Antibody Fv replacements against a putative endonuclease

The starting design is an antibody Fv that sits on a largely helical surface of a putative endonuclease from the Terrabacteria group.

Target: MAEKFYFYVLHCADNTLYAGYTVDLEKRFLAHSNGQGAKYTRIKTRQPLQLIYSESYPTKSLAMQREYQFKQLTRSEKENFLATKNVYFNDNKIKKR

Starting design: VH: QVQLVQSGAEVKKPGASVKVSCKAFGYTFTNYILHWVRQAPGQGLEWVGWIVPRNGKTNYAQKFQGRVTMTRDTSISTAYMELSRLRSDDTAVYYCARQFGTFTAFGIWGQGTMVTVSS VL: DIQMTQSPSSVSASVGDRVTIACRASESVLLDVNWYQQRPGKAPQLLIYAADELQSGVPSRFSGSGSGTDFTLTINSLQPEDFATYYCQQTVKAPYTFGGGTKLEIK

This is the structural model for those sequences.
Amino acid sequence: MAEKFYFYVLHCADNTLYAGYTVDLEKRFLAHSNGQGAKYTRIKTRQPLQLIYSESYPTKSLAMQREYQFKQLTRSEKENFLATKNVYFNDNKIKKR
Amino acid sequence: QVQLVQSGAEVKKPGASVKVSCKAFGYTFTNYILHWVRQAPGQGLEWVGWIVPRNGKTNYAQKFQGRVTMTRDTSISTAYMELSRLRSDDTAVYYCARQFGTFTAFGIWGQGTMVTVSS
Amino acid sequence: DIQMTQSPSSVSASVGDRVTIACRASESVLLDVNWYQQRPGKAPQLLIYAADELQSGVPSRFSGSGSGTDFTLTINSLQPEDFATYYCQQTVKAPYTFGGGTKLEIK
């Protein structure tokens, strides 16, 4: 089994973004969704959550560096990053496939 | 075959504006981000900005903010870059380039448009 | 803005040689480095993306390596068509800056 290290982004119901790092996306998303994740995502008005983006990396260090860099971005810069990944989430008119 | 075809060379005076076009062939124009990159004579490459053709969203390098406007016409699969208040150090070849999927790398380039700014 | 420093600025080599070009970022760019080849009078062409991924149609004599701040492009068994200028580029965050270029000339 090759270990993979994930950077990921959640869209919260209050229209905030949460970024994190994990070795198991499915397990981590379920923990967040069940109120057993980070303090930030446990806030009731932030539920439900949507996993909107992820990347995999060969090392823990690289995934944590991506998470750190993303967290330093302004909201506008985060939206620009996600746009380059074809991820849109704030405007229902734009989300249609 | 996939290609980007740009408008012809332009000669402008300082203070004028230039609008360069980039027409896409052989692919679905609205599915790929287009970038603009310039190269002054004998010098390296400089990223100017990008446009999302589907919705017109743009992101410009801070250096060009307020002087550059990127637009597109999806009905003719064409992107545009307009640079205003031209000065001599804007003399360069201007390229459009298509982003490679969801990874930011430029796999398809236009042939370039020479813009010369001289008194 | 992230600075990308390429070295050497030029190199003179013979057909069949192995050439290594270095690119250093002023801060970590993870794996988000691309390499381009530009022949005189032509648009750049993508060789390598994501540090070590070979673009379709690019000969296997080209390879890339590195992570974080230090990256290399290697050309094994140099061919006549490889005499060009090479650029690295980071795309971890805008503006997507390029290195200053390395001109590869025939000896």

All structures and binding changes here are computational predictions, unconfirmed by measurement. Numbering is sequential along each chain, and binder residues are marked VH or VL.

VH covers target Asn80, Ala83, Thr84, Lys85 and Tyr88, with VH Trp50 lying against target Asn80 and Thr84. VL rests CDR-L1 on target Tyr57 and the helix carrying Leu62, Gln65, Arg66 and Gln69. Each trial starts from, and is compared with, the best design so far.

1. VL Asp32→Asn neutralizes the salt-bridge partner of target Arg66, and VL Tyr96→Leu replaces a ring grazing target Thr84. The pair is predicted to be strongly deleterious. No reliable pose emerges; the lost charge is a plausible cause, though neither replacement is tested alone.

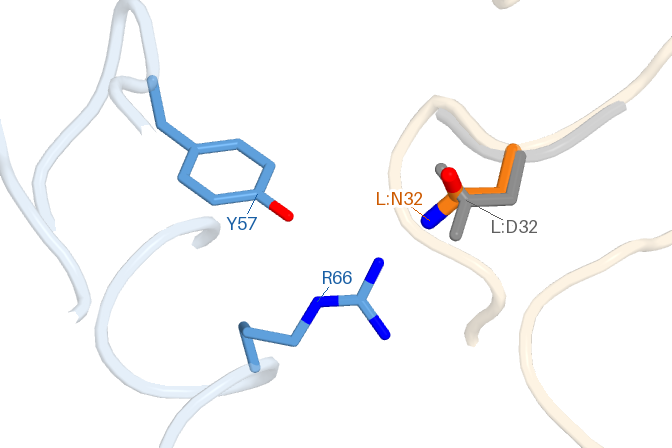
VL Asp32→Asn overlaid on the earlier pose, with the old side chain gray, the new one orange, and target Tyr57 and Arg66 blue. In every panel, a dashed line is a polar contact in that particular model; the text follows the consensus of the predictions, so the two can differ.

2. VH Phe103→Trp enlarges a ring brushing target Lys85, while VL Leu30→Asp replaces a side chain nestled against target Leu62, Gln65, Arg66 and Gln69. The calculation strongly disfavors this. The complex cannot be placed confidently, perhaps because burying a carboxylate in leucine's place is costly.

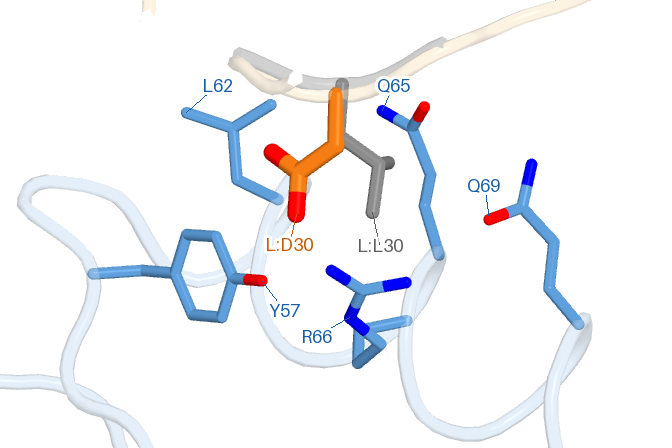
VL Leu30→Asp overlaid on the earlier pose, with target Leu62, Gln65, Arg66 and Gln69.

3. VH Phe103→Gln accompanies VL Val92→Thr; the phenylalanine skims target Lys85, and the valine target Arg66 and Gln69. The combination is predicted to be beneficial and is carried forward. Glutamine makes no lasting contact and threonine stays marginal, so contacts do not explain the gain.

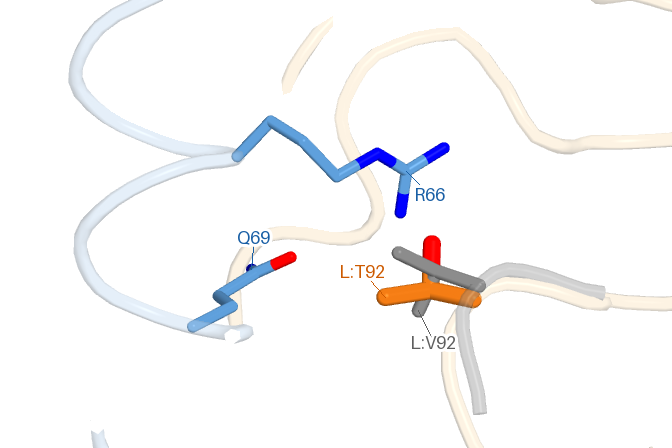
VL Val92→Thr beside target Arg66 and Gln69.

4. VH Thr102→Ala, VL Asp32→Glu and VL Tyr96→Arg alter residues that respectively hold target Lys85, pair with Arg66 and graze Thr84. Together they are predicted to weaken binding greatly. Alanine keeps the backbone hydrogen bond but loses the packing, glutamate bridges target Arg66 and Lys85, and arginine remains peripheral. VH Thr104 gains packing against target Lys85, while VH Asn59 loses it against target Asn80. The extra salt bridge apparently cannot offset disturbed packing or the added arginine.

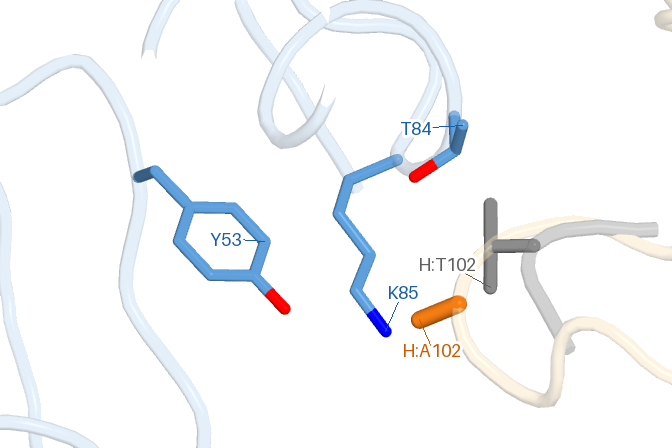
VH Thr102→Ala with target Tyr53, Thr84 and Lys85.

5. VH Tyr32→Trp and VH Thr58→Glu change residues in faint contact with target Arg97 and Asn80, respectively. They are predicted to be harmful. Neither new side chain engages the target steadily, but such small losses explain little.

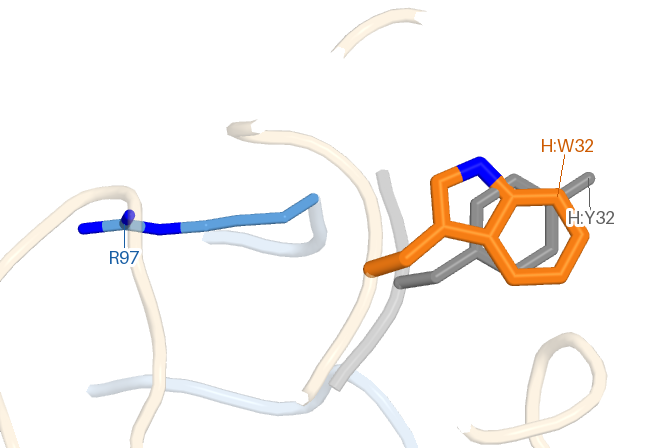
VH Tyr32→Trp with target Arg97.

6. VH Val52→Ala trims a contact with target Tyr88, VH Pro53→Ala changes a noncontacting neighbor, and VL Thr92→Leu replaces a residue skimming target Arg66 and Gln69. The set is predicted to be neutral and is not kept. Leucine meets target Gln69, and VH Arg54 and Asn55 take over packing against target Tyr88. These gains may balance the trimmed valine and the disappearance of the VL Asp32 salt bridge.

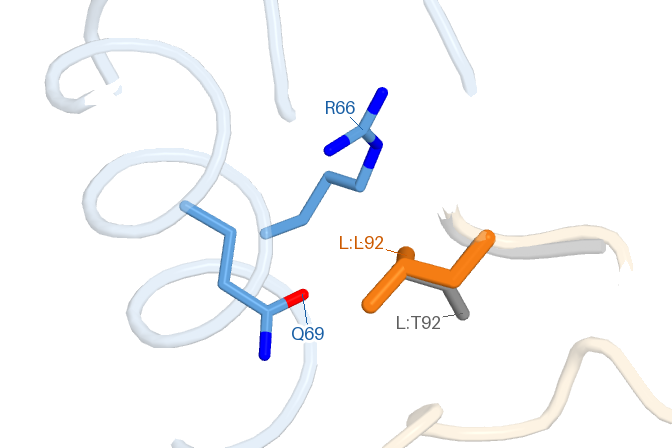
VL Thr92→Leu beside target Arg66 and Gln69.

7. VH Asn31→Tyr, VH Asn59→Leu and VL Leu30→Ile affect, respectively, a glancing contact with target Arg97, packing against Asn80, and packing along the Leu62 helix. The calculation disfavors them. Tyrosine finds no steady partner, leucine still meets target Asn80, and VH Arg54 reaches target Tyr88. Isoleucine trades target Gln69 for Tyr57, so shape may matter here as well as hydrophobicity.

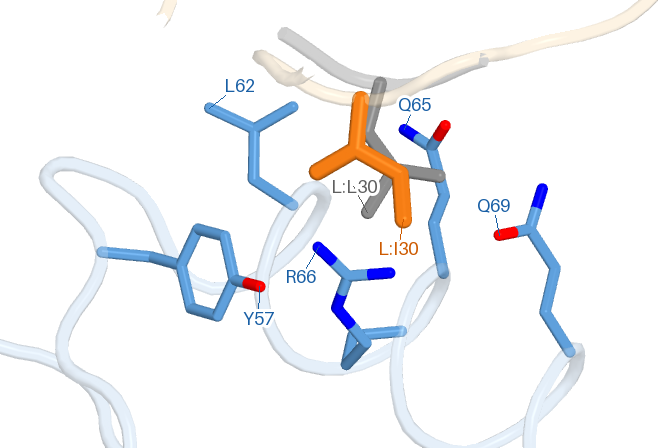
VL Leu30→Ile among target Tyr57, Leu62, Gln65, Arg66 and Gln69.

8. VL Leu30→Asn replaces the same helix-facing leucine, and VL Lys93→Leu changes a residue without steady contact. Binding is predicted to diminish sharply. No dependable pose results, echoing trial 2 and suggesting that VL position 30 needs a nonpolar side chain.

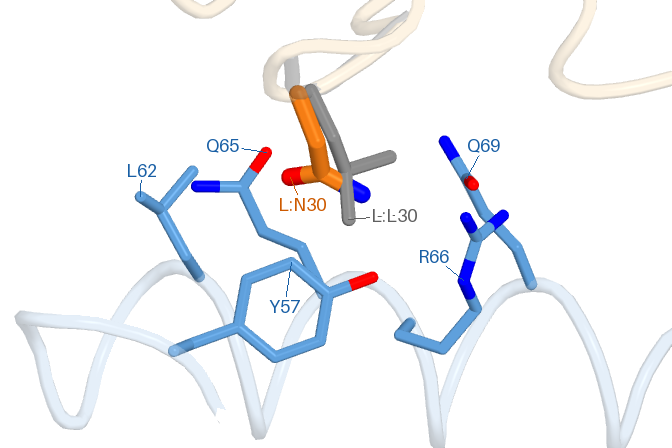
VL Leu30→Asn overlaid on the earlier pose, with target Leu62, Gln65, Arg66 and Gln69.

9. VH Asn31→Trp enlarges a residue brushing target Arg97, while VH Trp50→Asn removes the ring covering target Asn80 and Thr84. This is predicted to be very harmful. The binding mode becomes uncertain, probably because a small amide cannot supply the indole's broad surface, although the added tryptophan may contribute.

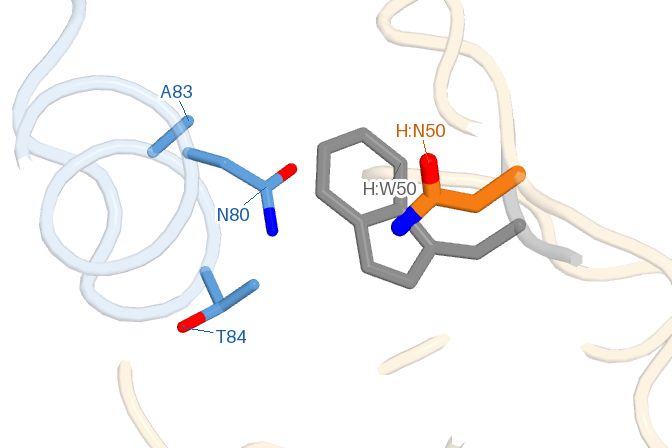
VH Trp50→Asn with target Asn80, Ala83 and Thr84.

10. VH Asn55→Gln lengthens a residue just reaching target Tyr88, and VH Thr104→Gln one just reaching target Thr84 and Lys85. The pair is heavily disfavored by the calculation. Yet VH Gln55 rests against target Tyr88, and VH Gln104 packs and hydrogen-bonds with target Thr84. These added contacts leave the outcome unexplained.

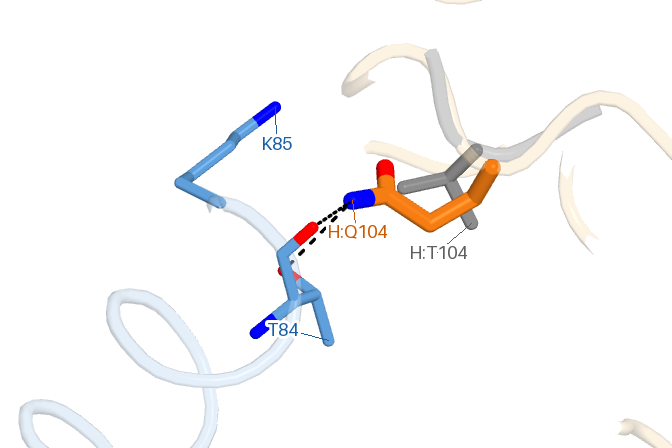
VH Thr104→Gln beside target Thr84 and Lys85.

11. VH Thr104→Val revisits that light contact with target Thr84 and Lys85, alongside VL Gln55→Phe at a noncontacting position. The replacements are predicted to strengthen binding, and both are kept. Valine settles against target Thr84, while phenylalanine has no steady partner. Exchanging a hydroxyl for a methyl may improve packing without glutamine's length and polarity, though its share is not isolated.

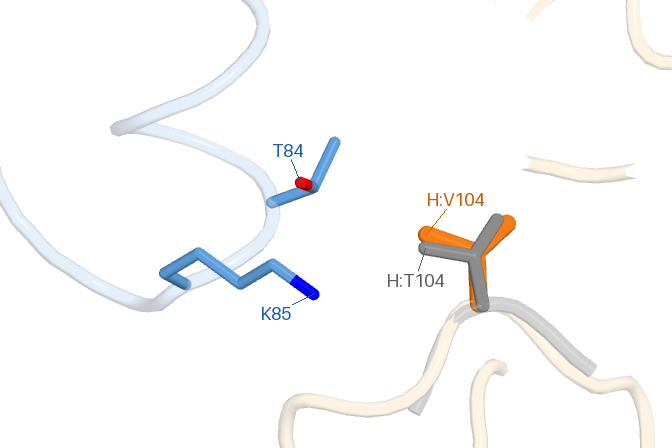
VH Thr104→Val beside target Thr84 and Lys85.

12. VH Leu34→Ile, VH Phe100→His and VL Lys93→Arg all change residues lacking steady target contact. The calculation favors the trio, which joins the best design so far. None engages the target directly, but VL Thr92 now hydrogen-bonds to target Arg66 and Gln69, suggesting an indirect adjustment of the loops.

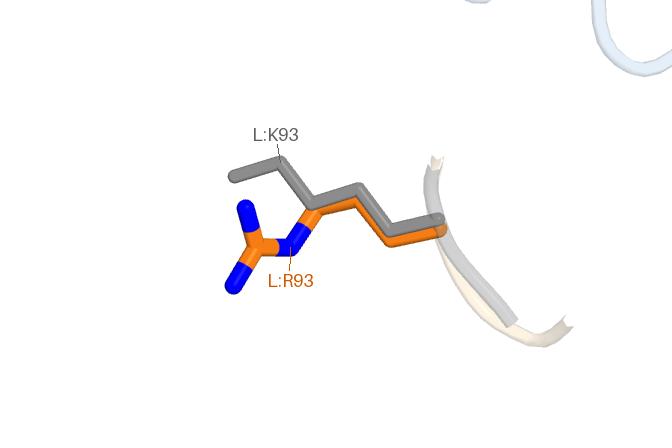
VL Lys93→Arg, with no target residue close enough to draw.

13. VH Arg54→Gln removes a positive charge lying against target Arg97, and VL Leu31→Phe enlarges a residue touching target Tyr57 and Leu62. The result is predicted to be highly deleterious. Glutamine only skims target Arg97, phenylalanine loses target Leu62, and the VL Thr92 hydrogen bonds vanish. A poorly fitting ring may outweigh any relief of charge repulsion.

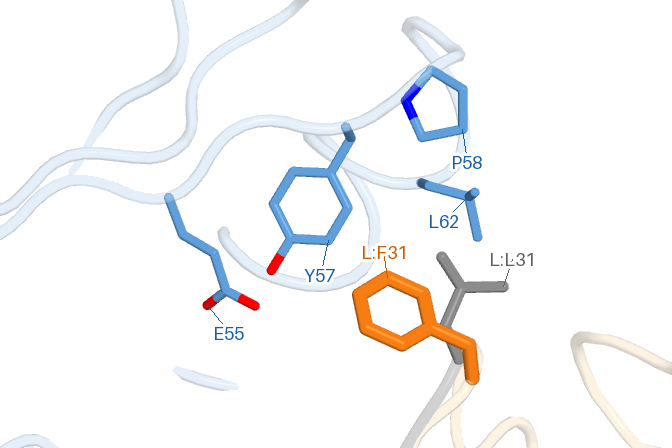
VL Leu31→Phe with target Glu55, Tyr57, Pro58 and Leu62.

14. VH Arg54→Lys changes the neighbor of target Arg97, while VL Thr92→Val removes the hydroxyl bonded to target Arg66 and Gln69. The pair is predicted to be harmless but is not adopted. Lysine lies near another positive charge, target Lys95, and valine makes only faint contact. VH Trp50 loses target Ala83, and VL Leu30 loses target Gln69. The threonine's hydrogen bonds thus appear dispensable.

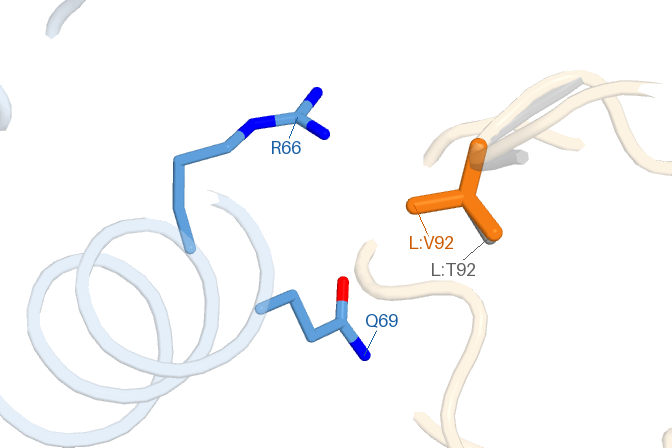
VL Thr92→Val beside target Arg66 and Gln69.

15. VH Lys57→Gln replaces a residue bonded to target Asn80 and packed against it and Ala83; VL Thr92→Tyr replaces the partner of target Arg66 and Gln69. Binding is predicted to weaken. Glutamine retains the hydrogen bond without the packing, while tyrosine leans on target Gln69 and forms a backbone hydrogen bond. VH Trp50, VH Asn59 and VL Ser28 also lose contacts, so loosening across both chains may be responsible.

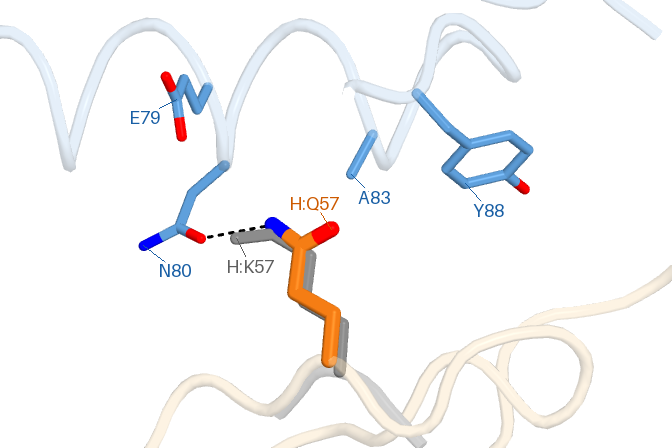
VH Lys57→Gln with target Glu79, Asn80, Ala83 and Tyr88.

16. VH Tyr32→Ile changes a residue now without steady contact, and VH Ile33→Leu one resting on target Thr84. The effect is predicted to be neutral, and neither is retained. Leucine preserves the packing and isoleucine stays disengaged, which probably explains the tolerance.

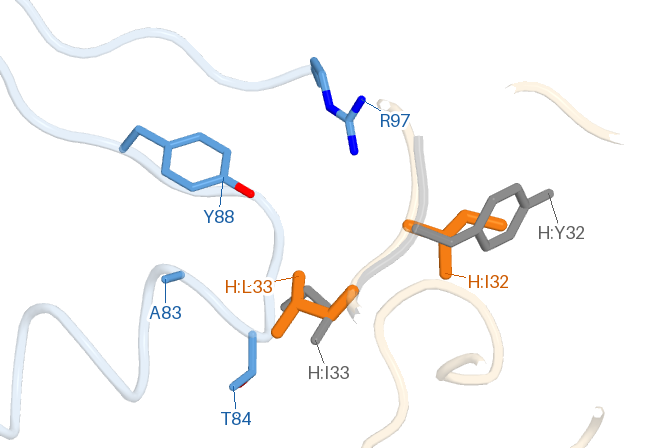
VH Ile33→Leu and Tyr32→Ile with target Ala83, Thr84, Tyr88 and Arg97.

17. VH Lys57→Ile removes a hydrogen-bond donor to target Asn80, and VL Asp32→Asn the charge paired with target Arg66. They are predicted to diminish binding severely. The pose shifts: isoleucine meets target Tyr88, asparagine disengages, VH Trp50 loses target Ala83, and VH Asn59 loses its bond to target Asn80. Removing polar anchors from both chains likely lets the Fv slide.

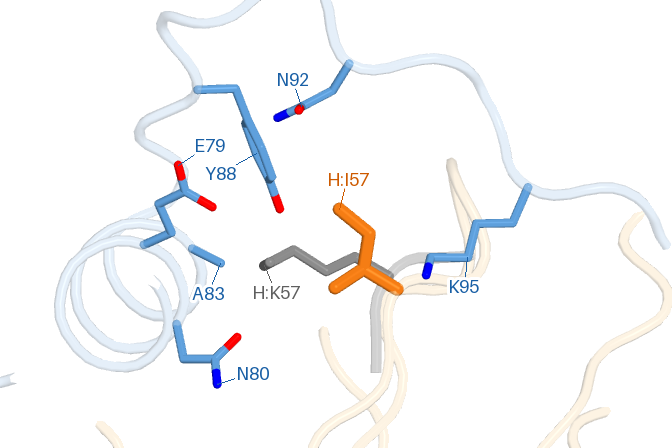
VH Lys57→Ile with target residues including Asn80, Ala83 and Tyr88.

The best design overall comes from trial 12 and is strongly favored over the start by the calculation, with a confidently predicted interface. It carries VH Leu34→Ile, Phe100→His, Phe103→Gln and Thr104→Val, plus VL Gln55→Phe, Val92→Thr and Lys93→Arg.

Final design: VH: QVQLVQSGAEVKKPGASVKVSCKAFGYTFTNYIIHWVRQAPGQGLEWVGWIVPRNGKTNYAQKFQGRVTMTRDTSISTAYMELSRLRSDDTAVYYCARQHGTQVAFGIWGQGTMVTVSS VL: DIQMTQSPSSVSASVGDRVTIACRASESVLLDVNWYQQRPGKAPQLLIYAADELFSGVPSRFSGSGSGTDFTLTINSLQPEDFATYYCQQTTRAPYTFGGGTKLEIK

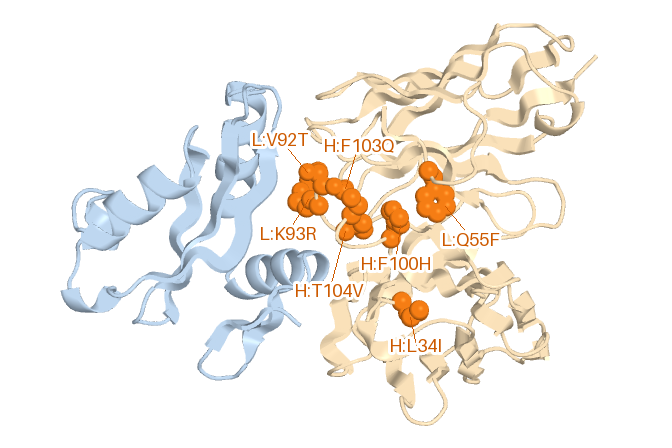
The final complex, with the target pale blue, the binder pale orange, and side chains that differ from the start as orange spheres.

Because replacements always come in groups, preferences at single positions are inferences. Against the target's Leu62 helix, the predictions favor leucines at VL 30 and 31, with aspartate at VL 32 facing target Arg66, although one variant loses that salt bridge without penalty. VL 92 accommodates threonine, valine or leucine. Around target Asn80 to Lys85, they favor a broad aromatic at VH 50, lysine at VH 57 and asparagine at VH 59 for combined packing and hydrogen bonding, threonine at VH 102, and aliphatic side chains at VH 33 and 104.

The predictions argue against polar residues at VL 30, rings at VL 31 or 92, a small residue at VH 50, and a long polar one at VH 104. They favor preserving the central contacts while adjusting nearby residues, and an added hydrogen bond or salt bridge does not by itself signal stronger predicted binding.